The target is a bacterial ABM domain-containing protein.

Target sequence: MVLEVGLIDVTAGSEDDFAAAYRTARELLTGTPGCRSVRMTRGVESPSRFVLLVEWDSVEAHEQNFRASERYGAWRGLIGPYFAQPPRVEHFTDLH

Starting binder: SEEEVLEEFRRRGAEALDRGDVFEFFKIMREYVARYGEENEALGAKIIDIALELYREYKRRQAQ

Predicted complex (target, then binder):
């Protein structure tokens, strides 16, 4: 299991529109083979900053089943217009 | 009916993509999921499935 962490800066003033588009886009992630959970969070100190947290079976599942698929194209089409800059995405594993 | 909603979405989505209007296509997808998918998750999922089918075909055509 790996945790995808995506830092998404949204254009100021479009945060509510982003959140609405995300509700539709969330289904593209939860419907992807190898996706275990999806959580979107919004910054308290920086309300235009969001952190996406997705649990994947593996980095390969994220890359092959989502990023390489038509789901990723639809994801970018739905929420991409709201990005102030390219999201930063990294994967983490649990520290025991 | 659900069949009528799905047929309407497919028609409008395909028309937008036939014009190359990807922004309009995703706007239509969002509208249908919001309007019909909140109270009926199964219908929302079917709308998304159709959208993915249409978008996949659109991308295939662009690659030719």
């Amino acid at each position: 299991m790996v945790l995808e962490v995506g830092l998404i800066d949204v254009t100021a003033g479009s945060e509510d529109d982003f959140a609405a588009a995300y509700r539709t886009a969330r289904e593209l992630l939860t419907g992807t083979p190898g996706c275990r959970s999806v959580r979107m969070t919004r910054g308290v100190e920086s309300p235009s900053r969001f952190v996406l947290l997705v649990e994947w079976d593996s980095v390969e599942a994220h890359e092959q089943n989502f990023r390489a698929s038509e789901r990723y194209g639809a994801w970018r089409g739905l929420i991409g217009p709201y990005f102030a800059q390219p999201p930063r995405v990294e994967h983490f594993t649990d520290l025991h | 009916s659900e069949e009528e909603v799905l047929e309407e979405f497919r028609r409008r989505g395909a028309e937008a993509l036939d014009r190359g209007d990807v922004f309009e296509f995703f706007k239509i997808m969002r509208e249908y999921v919001a309007r019909y998918g909140e109270e009926n998750e199964a219908l929302g999922a079917k709308i998304i499935d159709i959208a993915l089918e249409l978008y996949r075909e659109y991308k295939r055509r662009q690659a030719q």

All the structures and binding outcomes here come from prediction, and none has been measured.

## Design 1: position 40

With histidine in place of Asn40, in a loop of the binder, predicted binding is essentially unchanged. Neither the starting binder nor this variant can be placed reliably on the target, so there are no contacts to compare. The starting sequence remains the working design.

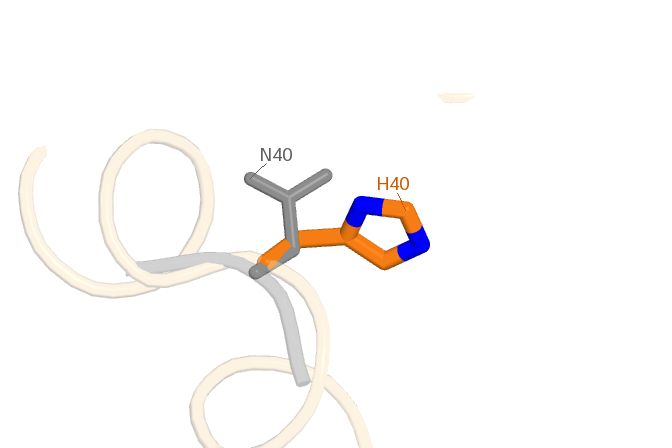
Histidine (orange) in place of Asn40 (gray), with the old binder overlaid on the new pose and no target residue, otherwise blue, near enough to draw. Each close-up shows one of several predicted models, with close polar atoms joined by dashes; the description keeps to bonds found in a majority of the models.

## Design 2: positions 26 and 52

Lysine in place of Phe26 on the binder's helix 2, together with asparagine in place of Leu52 on helix 3, ranks lower. The binding mode is still uncertain. Both swaps trade a hydrophobic side chain for a polar one, which may remove surface useful for folding or docking, but their effects cannot be separated.

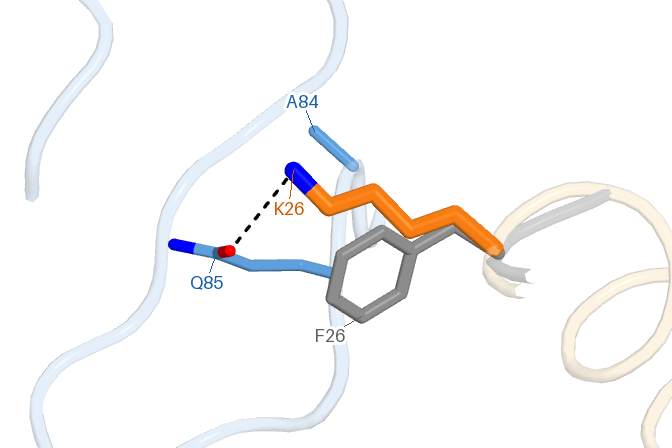
Lysine in place of Phe26, with target Ala84 and Gln85 and the old binder overlaid on the new pose.

## Design 3: positions 26, 29, 52 and 55

This design has tryptophan in place of both Phe26 and Met29, glutamate in place of Leu52 and serine in place of Tyr55, and computed binding goes down. Helix 2 gains two bulky rings while helix 3 becomes more polar. Without a dependable model of the complex, none of the four can be singled out, and all are dropped.

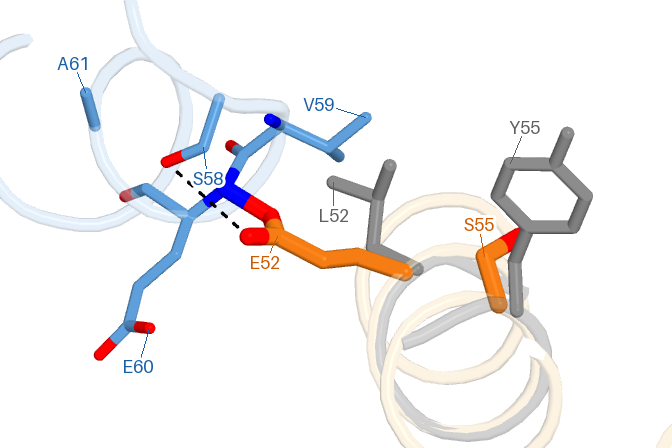
Glutamate in place of Leu52 and serine in place of Tyr55, with target Ser58, Val59, Glu60 and Ala61 and the old binder overlaid on the new pose.

## Design 4: position 14

Arginine in place of Ala14 ranks about the same. A long, positively charged side chain on helix 1 leaves the docking as unsettled as before, so the working design keeps its alanine.

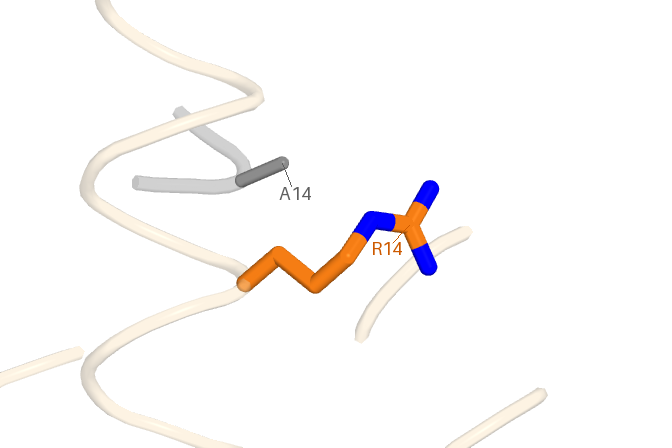
Arginine in place of Ala14, with no target residue near enough to draw.

## Design 5: position 48

Predicted binding is reduced by proline in place of Ile48. Neither version gives trustworthy contacts to explain this. However, the position lies within helix 3, and proline lacks the backbone NH that helical hydrogen bonding needs, so a disturbed helix is a reasonable guess. The swap is discarded.

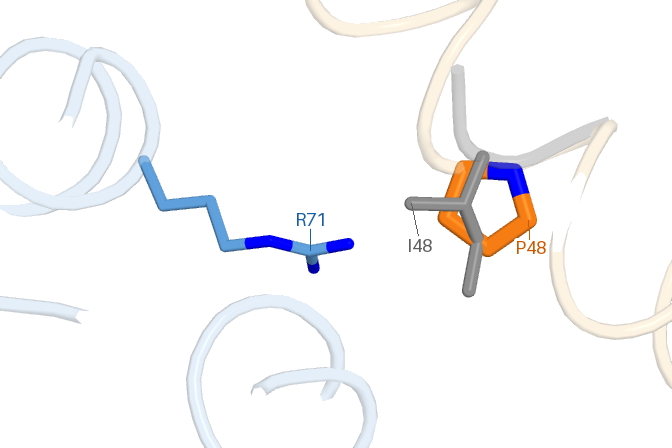
Proline in place of Ile48, with target Arg71 and the old binder overlaid on the new pose.

## Design 6: positions 26 and 48

With tryptophan in place of Phe26 and leucine in place of Ile48, the binder ranks higher and becomes the working design. For the first time it takes up a well-defined position on the target. Its Trp26 lies against target Gly73, Ala74 and Gly77, while its Leu48 meets target Leu28.

Glycine and alanine leave a helix surface open and fairly flat, which plausibly suits a broad indole ring. Leucine is about as hydrophobic as isoleucine, but branches farther from the backbone and is more at home in a helix. Either swap, or both, could be responsible. Trp26 was also in design 3, so it does not guarantee a gain in every setting.

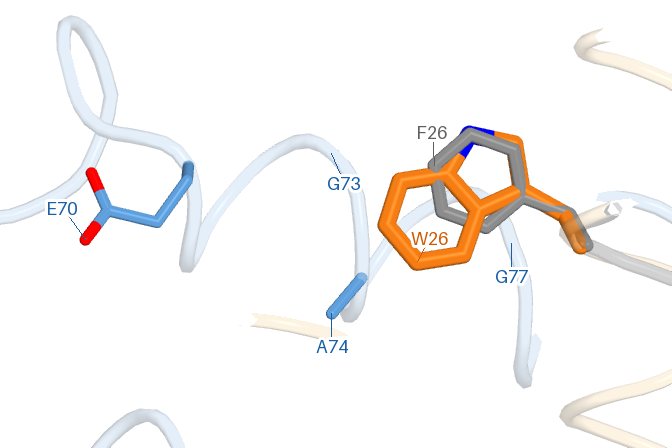
Tryptophan in place of Phe26, with target Glu70, Gly73, Ala74 and Gly77 and the old binder overlaid on the new pose.

## Design 7: positions 30 and 38

Glutamate in place of Arg30 plus tyrosine in place of Glu38 is predicted to bind worse. In the working design, Arg30 on helix 2 hydrogen bonds to the backbone of target Gly77 and rests against target Leu78 and Pro81. The binder's loop residue Glu38 only grazes target Arg23.

After the swaps, the docking becomes uncertain again. Glutamate is shorter than arginine and cannot normally donate that hydrogen bond, making position 30 the likelier cause, although the tyrosine may contribute. Neither is kept.

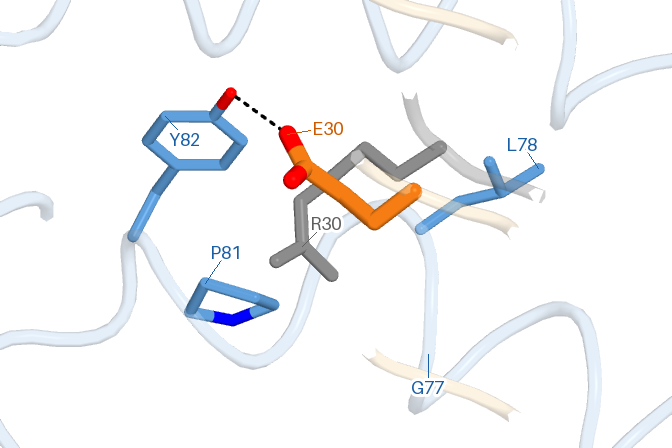
Glutamate in place of Arg30, with target Gly77, Leu78, Pro81 and Tyr82.

## Design 8: position 45

Computed binding goes up with leucine in place of Ala45. The alanine on helix 3 hardly reaches target Glu27, whereas leucine sits against it. Farther along the helix, binder Arg56 gains contact with target Glu70.

Glutamate has methylene groups below its charged tip, and a longer nonpolar side chain can lean on them. The benefit may come from that reach, from a small adjustment of helix 3, or from both. Leu45 is carried forward.

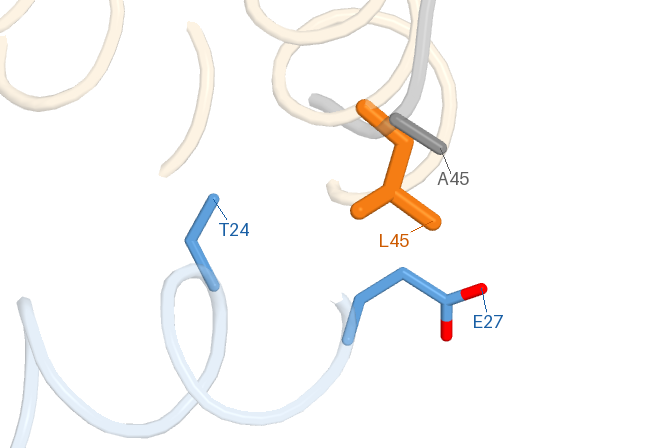
Leucine in place of Ala45, with target Thr24 and Glu27.

## Design 9: position 48

Asparagine in place of Leu48 ranks far worse. The binder's leucine was nestled against target Leu28, and without it the complex has no reliable arrangement. An amide needs hydrogen-bond partners that a leucine side chain cannot offer. Because this is a single swap, it is good evidence that position 48 matters, probably as a hydrophobic anchor. Leu48 stays.

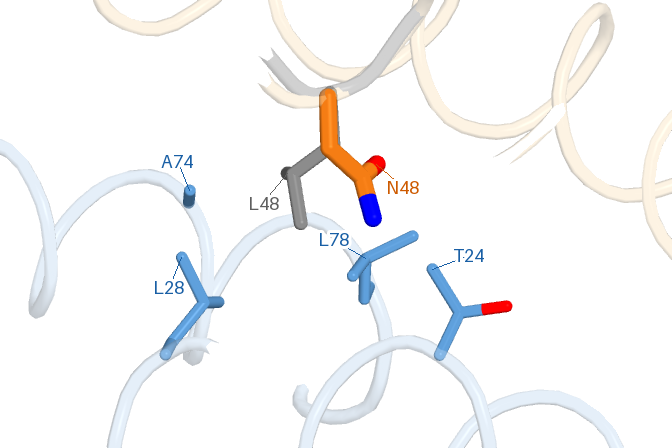
Asparagine in place of Leu48, with target Thr24, Leu28, Ala74 and Leu78 and the variant overlaid on the earlier pose.

## Design 10: position 23

Predicted binding is improved by aspartate in place of Phe23, and the swap joins the working design. Neither residue makes lasting contact with the target, so the contacts do not explain the gain. Removing an exposed aromatic ring or adding negative charge near the start of helix 2 might help the binder's own fold, but that is conjecture.

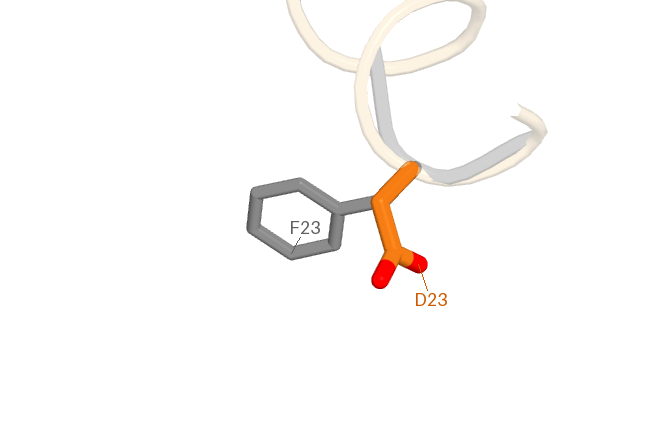
Aspartate in place of Phe23, with no target residue near enough to draw.

## Design 11: position 34

With methionine in place of Ala34, the design ranks better. Alanine at this point on helix 2 has no consistent partner, while methionine reaches target Asp17, Ala20 and Ala21. Its long, flexible side chain seems suited to covering the shallow surface made by two alanines.

Meanwhile, binder Arg30 loses its hydrogen bond to the backbone of target Gly77. The added packing apparently outweighs that loss, and Met34 is kept.

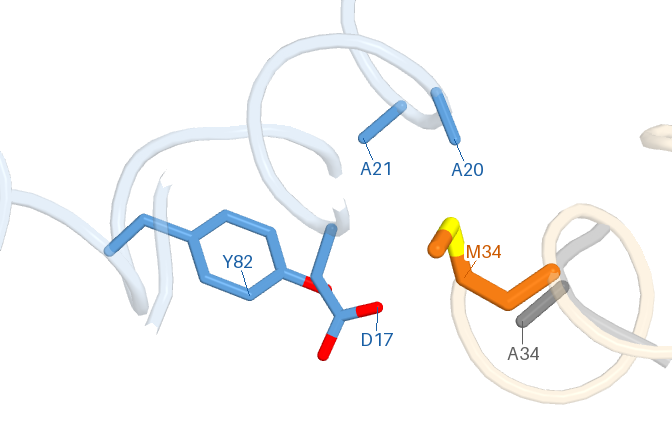
Methionine in place of Ala34, with target Asp17, Ala20, Ala21 and Tyr82.

## Design 12: position 29

Leucine in place of Met29 leaves computed binding about level. From helix 2, methionine touches target Ala74, Gly77 and Leu78. The shorter leucine retains only Leu78, but binder Arg30 recovers its hydrogen bond to the target's Gly77 backbone. These changes may offset each other, or contact with Leu78 may be most of what the position needs. The working design keeps Met29.

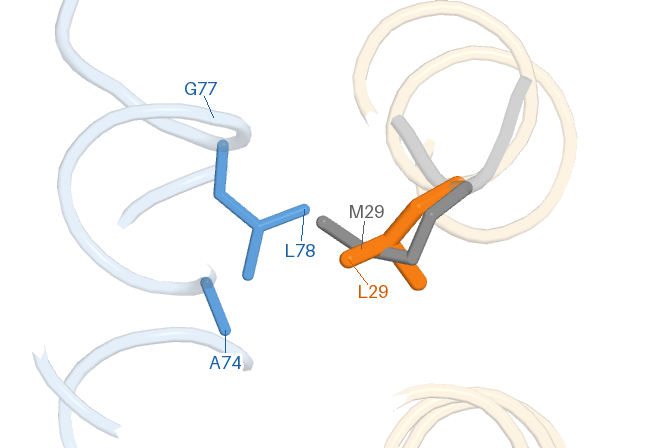
Leucine in place of Met29, with target Ala74, Gly77 and Leu78.

## Design 13: position 54

Valine in place of Leu54 makes no real difference to the ranking. Neither side chain on helix 3 steadily engages the target. Elsewhere, binder Trp26 and Met29 lose touch with target Gly77, and binder Met34 with target Asp17, which suggests that these particular contacts are dispensable. The swap is not adopted.

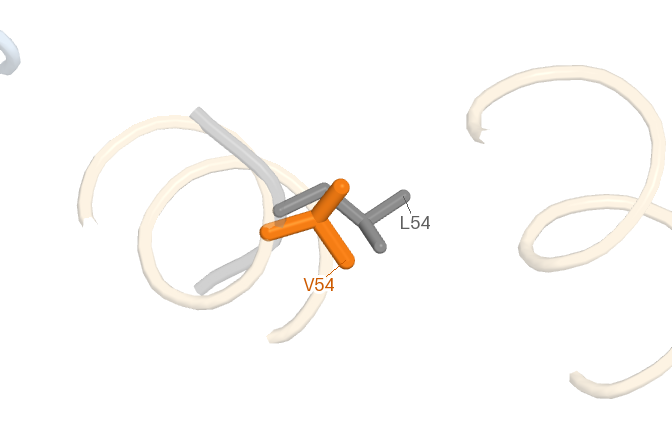
Valine in place of Leu54, with no target residue near enough to draw.

## Design 14: position 38

With proline in place of Glu38, predicted binding is about unchanged. The glutamate now just brushes target Ala20, and proline makes no persistent contact, so little is lost. This loop probably accommodates proline more easily than the helix did in design 5. Glu38 remains.

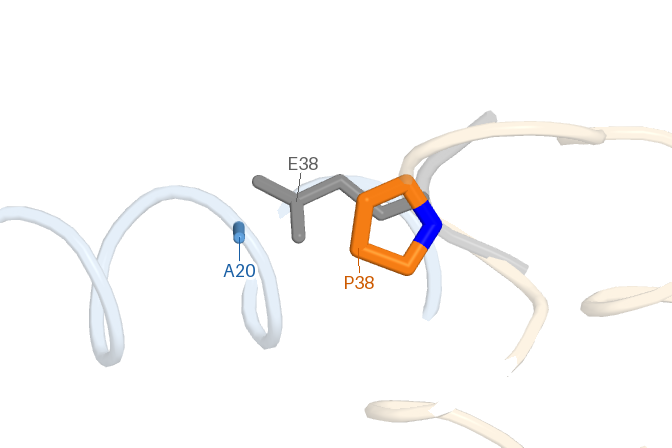
Proline in place of Glu38, with target Ala20.

## Design 15: positions 27, 29, 54 and 55

This design combines alanine in place of Lys27, leucine in place of Met29, valine in place of Leu54 and phenylalanine in place of Tyr55. It is predicted to bind better, and all four swaps enter the working design.

Binder positions 27 and 54 have no stable target contact before or after. Leu29 holds on to target Ala74 and Leu78 but not Gly77, which binder Trp26 also lets go. Phe55 lies against target Glu70 just as the tyrosine did, so that contact does not need the hydroxyl.

These contacts offer no clear reason for the gain. Leu29 and Val54 were each neutral alone, which points toward Ala27, Phe55 or an effect of the combination.

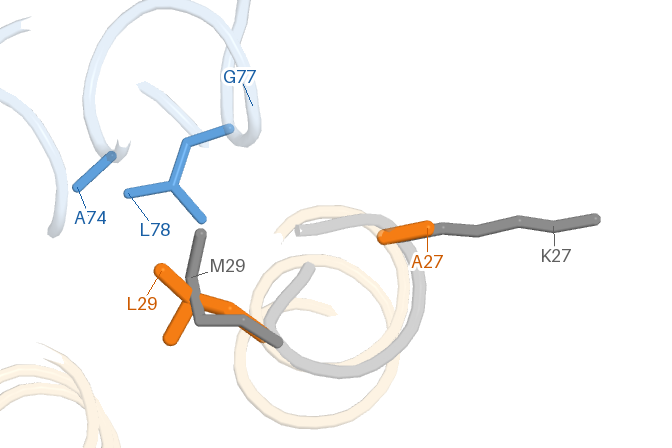
Leucine in place of Met29 and alanine in place of Lys27, with target Ala74, Gly77 and Leu78.

## Design 16: position 45

Asparagine in place of Leu45 ranks roughly level with the working design. Both side chains rest against target Glu27. Taken with design 8, this suggests that reaching farther than alanine matters more here than being hydrophobic. The same exchange was very costly at binder position 48, where the partner is a leucine and not a charged residue. Leu45 is retained.

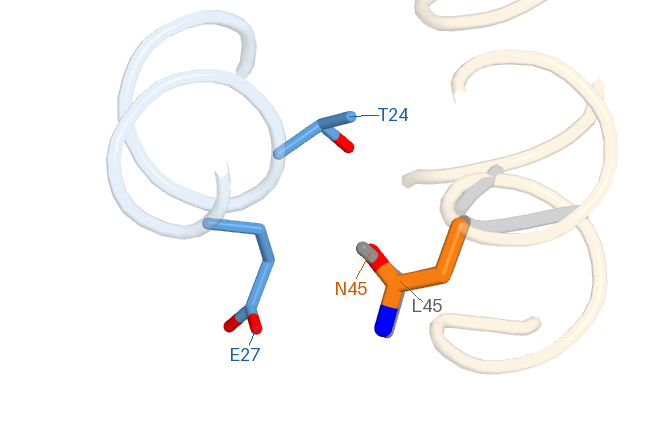
Asparagine in place of Leu45, with target Thr24 and Glu27.

## Design 17: positions 29, 30, 45 and 56

With tryptophan in place of Leu29, lysine in place of Arg30, glutamine in place of Leu45 and tyrosine in place of Arg56, computed binding goes down sharply. The binder can no longer be placed with any certainty.

In the working design, Leu29 fits against target Ala74 and Leu78, and Leu45 against target Glu27. Binder Arg30 runs along target Leu78, Pro81 and Tyr82, hydrogen bonding to the last. Binder Arg56 forms a salt bridge with target Glu70, despite the nearby positive charge of target Arg71.

Tryptophan may be too bulky, lysine may not reproduce arginine's hydrogen-bond geometry, and tyrosine cannot supply the salt bridge. Glutamine seems the least suspect, since asparagine was tolerated there. No single cause is isolated, and all four are rejected.

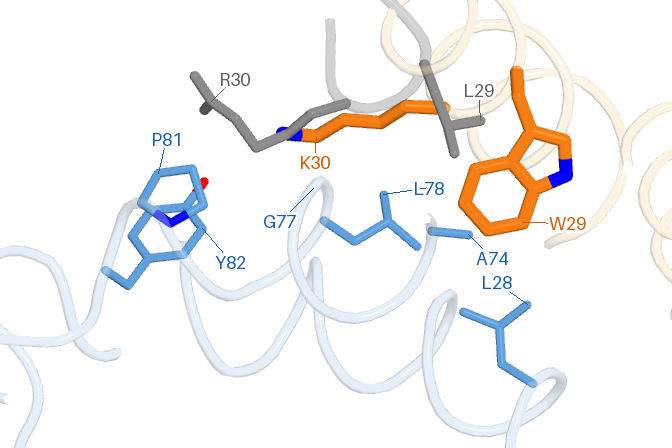
Lysine in place of Arg30 and tryptophan in place of Leu29, with target Leu28, Ala74, Gly77, Leu78, Pro81 and Tyr82.

## Design 18: position 14

Arginine in place of Ala14, this time on the current working design, leaves predicted binding much the same. Neither residue on helix 1 maintains contact with the target, so the added charge appears to have no partner there. The swap is left out.

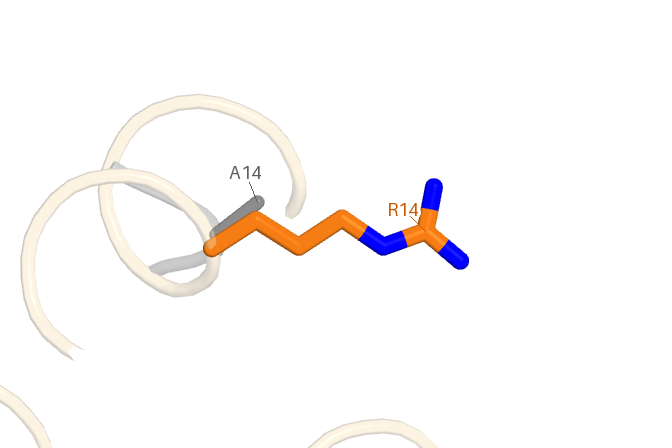
Arginine in place of Ala14, with no target residue close enough to appear.

## The resulting binder

Design 15 is the best overall, ranking far higher than the start and having a confidently predicted interface. It carries Asp23, Trp26, Ala27, Leu29, Met34, Leu45, Leu48, Val54 and Phe55.

Final sequence: SEEEVLEEFRRRGAEALDRGDVDEFWAILREYVMRYGEENEALGLKILDIALEVFREYKRRQAQ

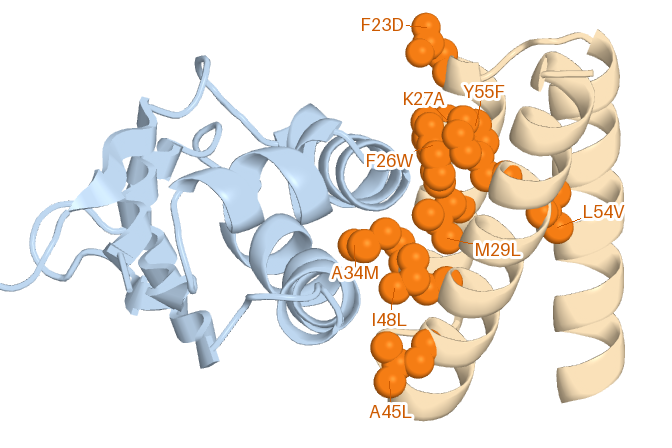
The whole final complex, with the target in pale blue, the binder in pale orange and side chains that differ from the start as orange spheres.

## What this target wants

The predictions favor a largely nonpolar face, built from binder helices 2 and 3, laid across the target's helices. On helix 2, that means a broad aromatic at 26 over target Gly73 and Ala74, and leucine or methionine at 29 against target Ala74 and Leu78. Arginine at 30 provides both packing and a hydrogen bond to target Tyr82, while a long nonpolar side chain at 34 covers target Ala20 and Ala21. Binder Val33 touches target Thr24 and Leu78, though it was never varied.

On helix 3, the clearest preference is for leucine at 48, against target Thr24 and Leu28. Position 45 seems to need enough length to reach target Glu27, with leucine and asparagine both serving. Binder Leu52, Phe55 and Arg56 gather around target Glu70, with Leu52 also reaching target Leu28 and Arg56 supplying a salt bridge, but these positions were only changed alongside others. Binder Glu41, also never varied, pairs with target Arg26 while lying near the like charge of target Glu27.

The predictions argue against asparagine or proline at 48. More tentatively, since the evidence comes from combined swaps, they disfavor polar residues at 52, lysine at 26, tryptophan at 29, and giving up Arg30 or Arg56. The single swaps at 14, 38, 40 and 54 change little, but the gain with Asp23 suggests that positions without direct contacts are still worth exploring.